# Reading a Minibinder Interface: Endoribonuclease YbeY

The target is endoribonuclease YbeY from an Anaerolineae bacterium.

Target sequence: MRETKGSEGIEARPPRINVQVAPRFQGAVDEEALRRAAAAALSHEGVEAVAELSVMVTDDETIRELNRHFRGVDAPTDVLAFGTGDEGAFVFAPEELPYLGDVVISYPRARSQAEEMGHSVEDELNLLVVHGVLHLLGYDDQEEAEARRMREKEEAILRLL

Starting binder sequence: SMGLLKALNIVQNAPFEEAEAVLRAGREYLEANKDSTEDPRGYEAHKSSYEFLLETYEKRRRQ

Modelled complex:
């Protein structure tokens, strides 16, 4: 190993993306597609591969309870994102990898939105995963300029899928 | 370590014995750290998550 410094290739590890789908939806959701969507968002944003995150696809009741407990809003929503330092972390042992956070998606809302937008549920789920991951990376869509930038990134990432 | 979503999946969907083991571990963490002032935000986050998981378990148990 003379000239080549393997540090560039050796330090890169793929992200760990945990995907879980509530049992009643498991036949309707392609978990590997969601993992690819999350990984694409991380790669597009230049996040090098020292990271872990989780994606959950669940029902309206579960996401409503999370929204109520952690955000004070007693209503379902299409996606929630919990970054590190947000309430919602449940850690009782040291992490092996830096944890970016959690993305939670309502399947019924994704299905309803897909019908309204005229595209597949799979397309809508990919969009919501990418949206949630961008929030974990610190993007915000409360102001129009930021929302536009976020939408442009979402579109670019989705084209890679 | 165990994040909220993994714990939630266990509490919602795994056999009760496994769900109860997760809750026991969370409770033990809170007891071990209840008097610490070194990381109050981390303690509060864990406590909030534990309370959510416990409520979820209790609701499931009543079904």
């Amino acid at each position: 190993m003379r000239e080549t410094k393997g540090s560039e290739g050796i330090e890169a590890r793929p992200p760990r993306i945990n995907v879980q789908v509530a049992p009643r939806f498991q036949g309707a959701v392609d978990e590997e597609a969601l993992r690819r969507a999350a990984a694409a968002a991380l790669s597009h944003e230049g996040v090098e591969a020292v990271a872990e995150l989780s994606v959950m696809v669940t029902d309206d009741e579960t996401i409503r309870e999370l929204n109520r407990h952690f955000r004070g809003v007693d209503a379902p929503t299409d996606v929630l994102a919990f970054g590190t330092g947000d309430e919602g972390a449940f850690v009782f042992a040291p992490e092996e990898l830096p944890y970016l956070g959690d993305v939670v998606i309502s399947y019924p809302r994704a299905r309803s939105q897909a019908e309204e937008m005229g595209h597949s549920v799979e397309d809508e789920l990919n969009l919501l995963v990418v949206h949630g991951v961008l929030h974990l990376l610190g993007y915000d869509d409360q102001e129009e300029a930021e929302a536009r930038r976020m939408r442009e990134k979402e579109e670019a990432i989705l084209r890679l899928l | 370590s165990m994040g909220l979503l993994k714990a939630l999946n266990i509490v919602q969907n795994a056999p009760f014995e496994e769900a109860e083991a997760v809750l026991r571990a969370g409770r033990e963490y809170l007891e071990a750290n209840k008097d610490s002032t070194e990381d109050p935000r981390g303690y509060e986050a864990h406590k909030s998550s534990y309370e959510f998981l416990l409520e979820t378990y209790e609701k499931r148990r009543r079904q």

Every structure and every outcome described here was computed by a model; none was measured in an experiment.

## Trial 1: L5R

The first substitution replaced Leu5, in the binder's first helix, with arginine. The L5R variant was predicted to bind the target far worse, so the starting design remained the working design.

Leu5 had lain against the target's Ser54, Met56, Asp102 and Val104, while its backbone hydrogen-bonded to the target's Gln20. The model could not place the arginine variant reliably, so its contacts cannot be compared. A likely reason for the loss is that a long, charged side chain replaced a nonpolar one in a largely nonpolar setting. The nearby negative charge of Asp102 evidently did not compensate in the prediction.

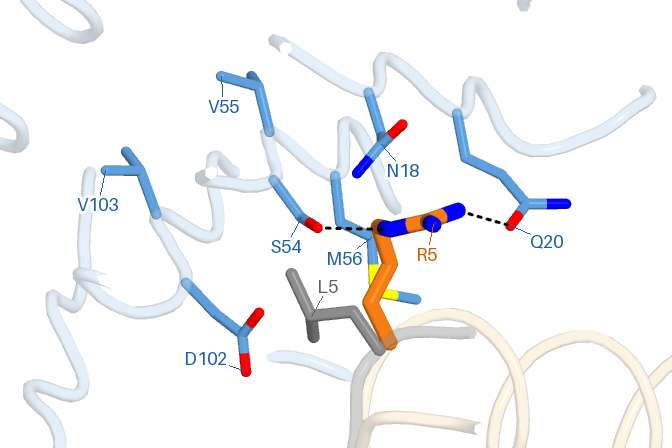
Close-up of L5R, with the old side chain in gray, the new one in orange and the target's residues, including Gln20, Ser54, Met56 and Asp102, in blue. Dashes in these pictures mark polar contacts in a single prediction; the description keeps to bonds found in a majority of the models.

## Trial 2: L4F and Q12A

Two substitutions in the first helix were made together: Leu4 became phenylalanine and Gln12 became alanine. With L4F and Q12A, the binder likely ranked alongside the working design, which was kept.

Leu4 had touched the target's Phe70 and Gly88; Phe4 instead met Leu66, Phe70 and Phe90. Gln12 had hydrogen-bonded to the target's Thr62, and Ala12 made no lasting contact. One nonpolar side chain had replaced another at position 4, which may explain why that contact survived in a new form. The pair was tested together, so a small gain at one site could be hiding a small loss at the other.

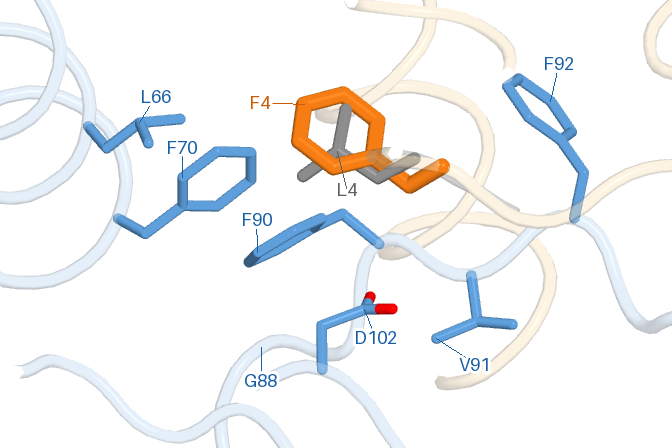
Close-up of L4F, with the target's Leu66, Phe70, Gly88 and Phe90 among the residues drawn.

## Trial 3: S48A and L53F

Both substitutions fell in the binder's third helix: Ser48 became alanine and Leu53 became phenylalanine. The predicted effect on the binder's hold on the target was a looser one, and the working design stayed as it was.

Ser48 had bonded to the target's His69 twice over, through its backbone and through its side chain. Ala48 kept only slight contact with His69 and Phe70. Position 53 rested against the target's Phe90 both before and after. The likelier culprit is therefore the lost polar contact at His69, since alanine's side chain cannot hydrogen-bond, but the trial did not test the two changes separately.

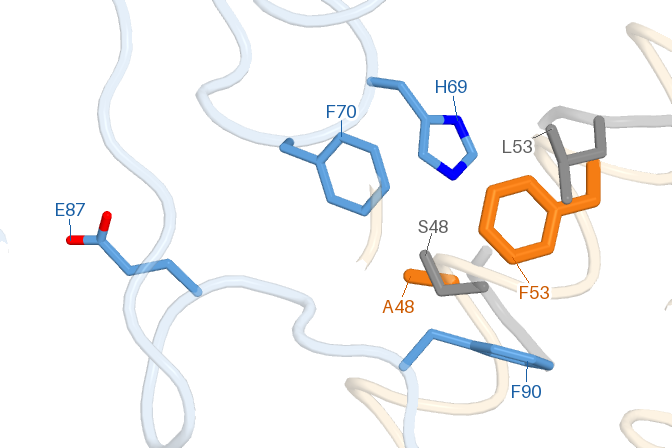
Close-up of S48A and L53F, with the target's His69, Phe70, Glu87 and Phe90 drawn.

## Trial 4: F52Q

Phe52, also in the third helix, was replaced with glutamine. Predicted affinity was severely compromised, and the substitution was not carried forward.

Phe52 had been a broad nonpolar contact, touching the target's Glu65, Leu66, His69 and Phe70. The glutamine variant had no reliable predicted pose, so there are no new contacts to weigh against the old. The probable reason is that glutamine is polar and lacks the aromatic ring that had met Leu66 and Phe70.

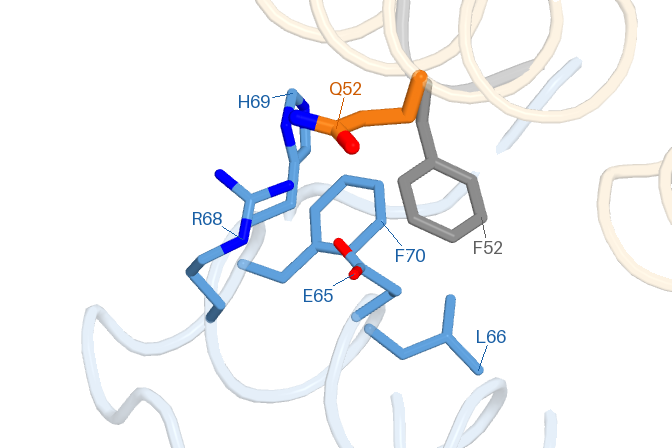
Close-up of F52Q, with the variant laid onto the earlier design's pose and the target's Glu65, Leu66, Arg68, His69 and Phe70 drawn.

## Trial 5: L5H and H46F

This trial returned to position 5, changing Leu5 to histidine, and also changed His46 in the third helix to phenylalanine. The double variant showed reduced predicted binding to the target, and the working design was retained.

His5 gained hydrogen bonds to the target's Ser54 and Asp102 and still touched Gln20, Ser54 and Met56. His46 had contacted Phe90 and bonded through its side chain to the backbone of the target's Val91; Phe46 gave up that bond but touched both Phe90 and Phe92. New hydrogen bonds thus did not guarantee a better prediction. Placing a polar ring where leucine had been may have cost more than those bonds returned, though the change at position 46 may share the blame.

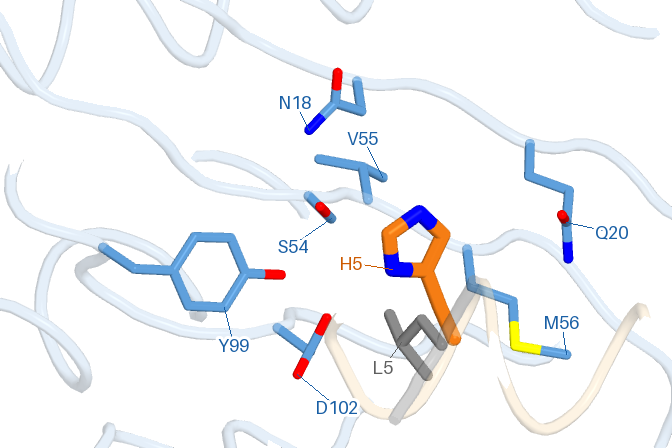
Close-up of L5H, with the target's Gln20, Ser54, Met56 and Asp102 among the residues drawn.

## Trial 6: L4G and F52M

Leu4 became glycine and Phe52 became methionine. The L4G and F52M variant was predicted to bind the target worse, and neither substitution was kept.

Gly4 lost leucine's contact with the target's Phe70 and Gly88, leaving only faint contact with Phe90, Val91 and Asp102. Met52 still touched Leu66, His69 and Phe70, but no longer Glu65. Glycine has no side chain to offer a nonpolar surface, which probably contributed. How much methionine added to the loss cannot be told from this pair.

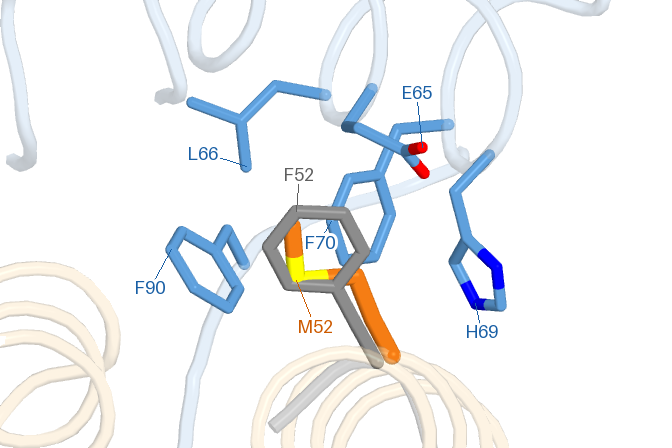
Close-up of F52M, with the target's Glu65, Leu66, His69, Phe70 and Phe90 drawn.

## Trial 7: N13K

Asn13, near the end of the first helix, was replaced with lysine. With N13K, the binder likely ranked below the working design, which again stood.

Asn13 had rested against the target's Pro23, and Lys13 held no steady contact there. Elsewhere, Leu8 lost its contacts with the target's Met56 and Leu66, and Gln12 lost its hydrogen bond to Thr62. A charged side chain probably gains little beside a nonpolar proline. Why the disturbance reached further along the helix is not clear from the contacts.

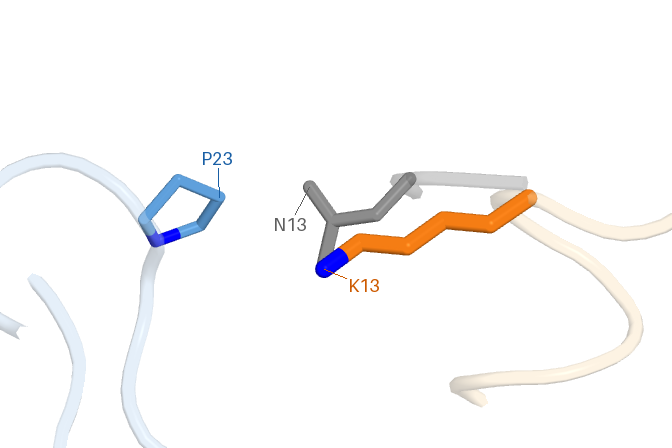
Close-up of N13K, with the target's Pro23 drawn.

## Trial 8: K6Q and Y29W

Lys6 in the first helix became glutamine, and Tyr29 in the second helix became tryptophan. The predicted effect on the binder's hold was a tighter one, and this variant became the new working design.

The contacts do not explain the gain. Position 6 only grazed the target's Gln20 before and after. Tyr29 had rested against Phe92, while Trp29 made no lasting contact. Several other interactions also disappeared, including the salt bridge between the binder's Glu55 and the target's Arg68. Neither substitution can be credited alone.

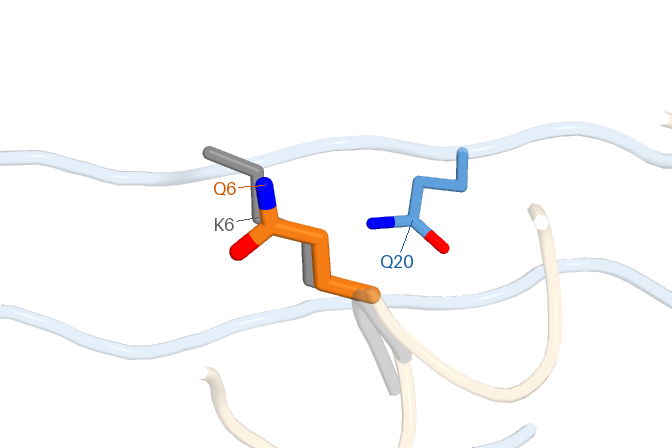
Close-up of K6Q, with the target's Gln20 drawn.

## Trial 9: N9S and Q12L

Two more first-helix positions changed: Asn9 became serine and Gln12 became leucine. Predicted affinity improved, and both substitutions were carried forward into the working design.

Asn9 had touched the target's Gln20; Ser9 kept that contact and added a hydrogen bond to the same residue. Gln12 exchanged its hydrogen bond with Thr62 for slight contact. Serine is small but still polar, which may suit a polar neighbor such as Gln20. The trial cannot say whether position 9, position 12 or both produced the gain.

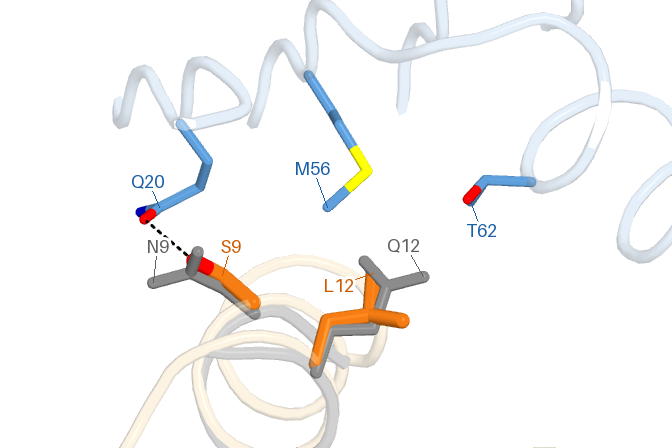
Close-up of N9S and Q12L, with the target's Gln20, Met56 and Thr62 drawn.

## Trial 10: L8M and S49M

Leu8 in the first helix and Ser49 in the third were both replaced with methionine. The variant showed much reduced predicted binding to the target, so the working design was unchanged.

Leu8 had sat against the target's Met56 and Leu66, and Met8 made only marginal contact with them. Met49 touched Phe70 as well as Phe90, where Ser49 had touched Phe90 alone. Ser9 also lost its contacts with Gln20. The bulkier side chain at position 49 may have been hard to accommodate, but the pairing leaves the cause open.

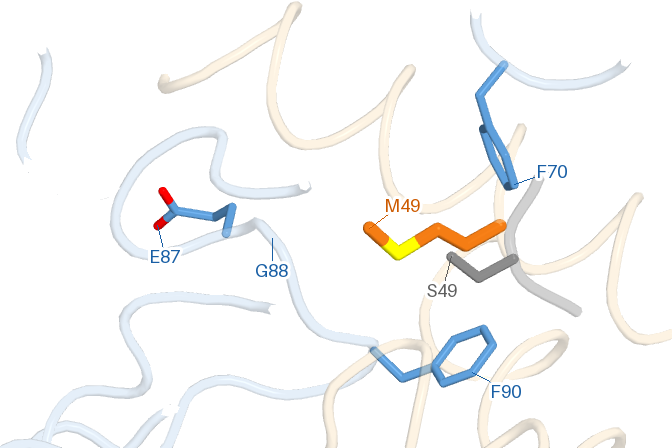
Close-up of S49M, with the target's Phe70, Glu87, Gly88 and Phe90 drawn.

## Trial 11: L5A

Leu5 was replaced with alanine, with nothing else changed. The L5A variant was predicted to bind the target better, and it became the working design.

Ala5 touched fewer target residues than leucine, keeping Met56 and Asp102 but losing Ser54, Val55 and Val104. In return, its backbone bonded to Asp102, as did that of Leu4, which also gained contacts with Phe82 and Gly88. Perhaps a small nonpolar side chain suits this site better than a larger one. The backbone bond from Leu4 to Asp102 is not a sign of success in itself, since it also appeared in several weaker variants.

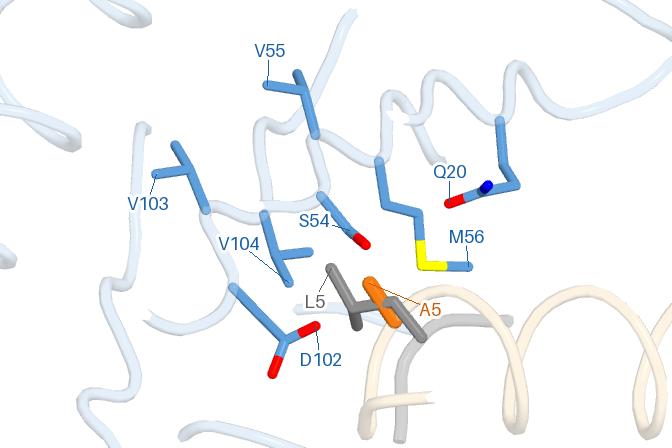
Close-up of L5A, with the target's Ser54, Met56, Asp102 and Val104 among the residues drawn.

## Trial 12: R41A

Arg41, in the third helix, was replaced with alanine. With R41A, the binder likely ranked alongside the working design, which was kept.

Arg41 had made only marginal contact with the target's Gly85, and Ala41 made no steady contact at all. With so little contact to lose, a neutral prediction is unsurprising.

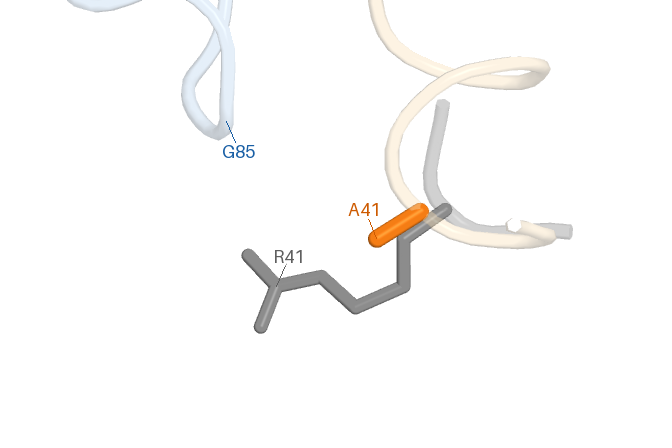
Close-up of R41A, with the target's Gly85 drawn.

## Trial 13: S49A

This trial changed Ser49 to alanine, on its own. The predicted hold on the target was neither tighter nor looser, and the working design stayed in place.

The side chain of Ser49 had hydrogen-bonded to the backbone of the target's Ala89. Ala49 could not do so, but it rested against Phe90. That small nonpolar contact may have offset the lost bond.

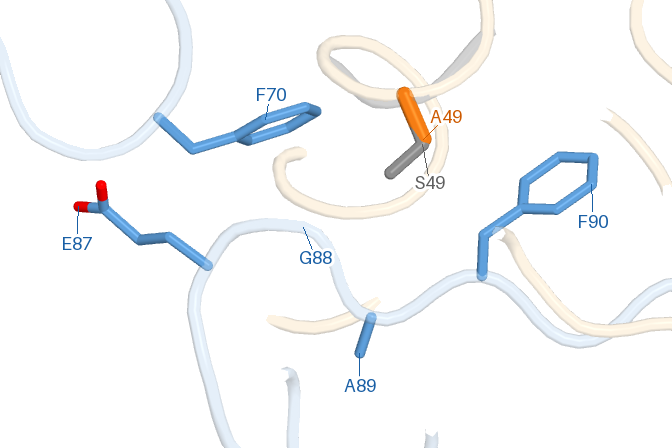
Close-up of S49A, with the target's Phe70, Glu87, Gly88, Ala89 and Phe90 drawn.

## Trial 14: L8M and S48D

Leu8 became methionine and Ser48 became aspartate. Predicted affinity was compromised, and the working design was kept.

Met8 held the same target neighbors as leucine, Met56 and Leu66. Asp48 kept a side-chain hydrogen bond to His69 and touched it, but the backbone bond was gone. Aspartate's added negative charge may have been unwelcome, although the contacts do not settle which substitution did the harm.

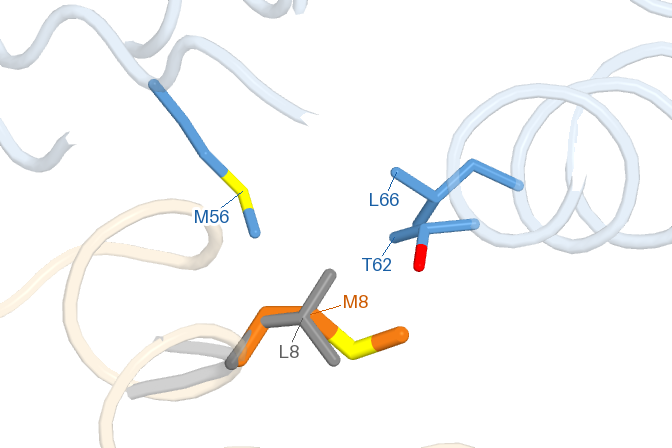
Close-up of L8M, with the target's Met56, Thr62 and Leu66 drawn.

## Trial 15: S1E and F52Y

Ser1, in the loop before the first helix, became glutamate, and Phe52 became tyrosine. The variant showed much reduced predicted binding to the target and was set aside.

Ser1 had hydrogen-bonded to the target's Glu52. Glu1 had only weak contact with Arg16, Glu52, Val91 and Ala93. Tyr52 kept Leu66, His69 and Phe70 but lost Glu65. Two negative charges near each other, at the binder's position 1 and the target's Glu52, may have repelled. The tyrosine could also have contributed.

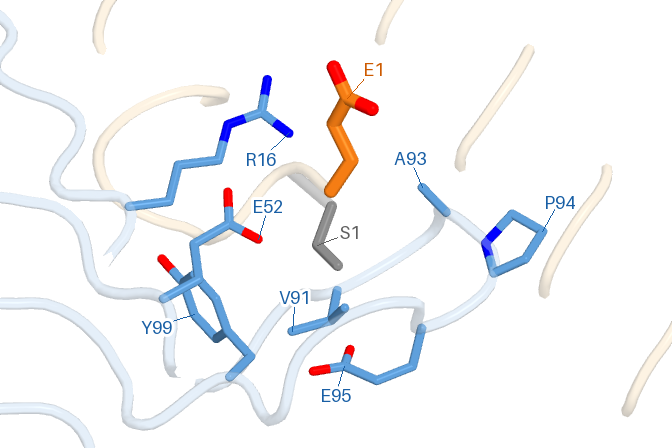
Close-up of S1E, with the target's Arg16, Glu52, Val91 and Ala93 among the residues drawn.

## Trial 16: A5R

Ala5 was replaced with arginine. The A5R variant was predicted to bind the target far worse, so the working design held.

Ala5 had touched Met56 and Asp102 and bonded to Asp102 through its backbone. Once more, the model found no dependable pose for arginine here. Its size and charge are the likely problem, as they were when arginine replaced leucine.

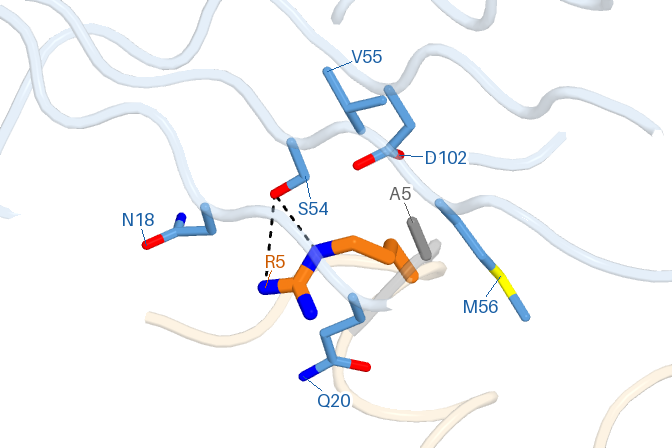
Close-up of A5R, with the target's Gln20, Ser54, Met56 and Asp102 among the residues drawn.

## The final design

The best design overall was the one reached with L5A, which also carried K6Q, N9S, Q12L and Y29W. It was predicted to bind far better than the starting design, with a confidently modelled interface.

Final binder sequence: SMGLAQALSIVLNAPFEEAEAVLRAGREWLEANKDSTEDPRGYEAHKSSYEFLLETYEKRRRQ

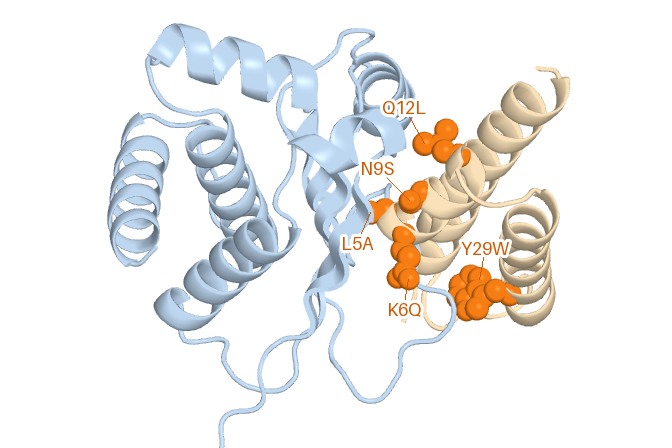
The whole final complex, with the target in pale blue, the binder in pale orange and the side chains that differ from the start shown as orange spheres.

## What this target wants from a binder

The predictions favor a nonpolar aromatic side chain at binder position 52, facing the target's Leu66, His69 and Phe70. Glutamine failed there alone. Methionine and tyrosine also appeared in weaker variants, but each had a partner substitution.

At position 5, beside Met56 and Asp102, they favor something small and nonpolar. Alanine improved on leucine, arginine failed in both backgrounds, and histidine did poorly alongside a second change. Position 4 appears to want a nonpolar side chain near Phe70: phenylalanine was tolerated with Q12A, while glycine belonged to a losing pair. Leucine remains the safer choice at position 8, since both methionine variants lost, though never in isolation.

Polar contacts call for more selectivity. Serine at position 48, bonding to His69, is worth keeping, with the caution that neither replacement was tested alone. Asparagine at position 13 is favored over lysine beside Pro23. Serine at position 9 and leucine at position 12 arrived together in a better design, so their separate values are unknown; the same is true of Gln6 and Trp29.

Some sites are forgiving. Position 41 tolerated alanine, and so did position 49, although methionine at 49 came with a large loss in a paired trial. The predictions advise against placing charge at position 5, and suggest caution about negative charge at position 1, near Glu52. They also warn against judging a design by its number of contacts: some improved variants lost interactions, and some weaker ones gained them.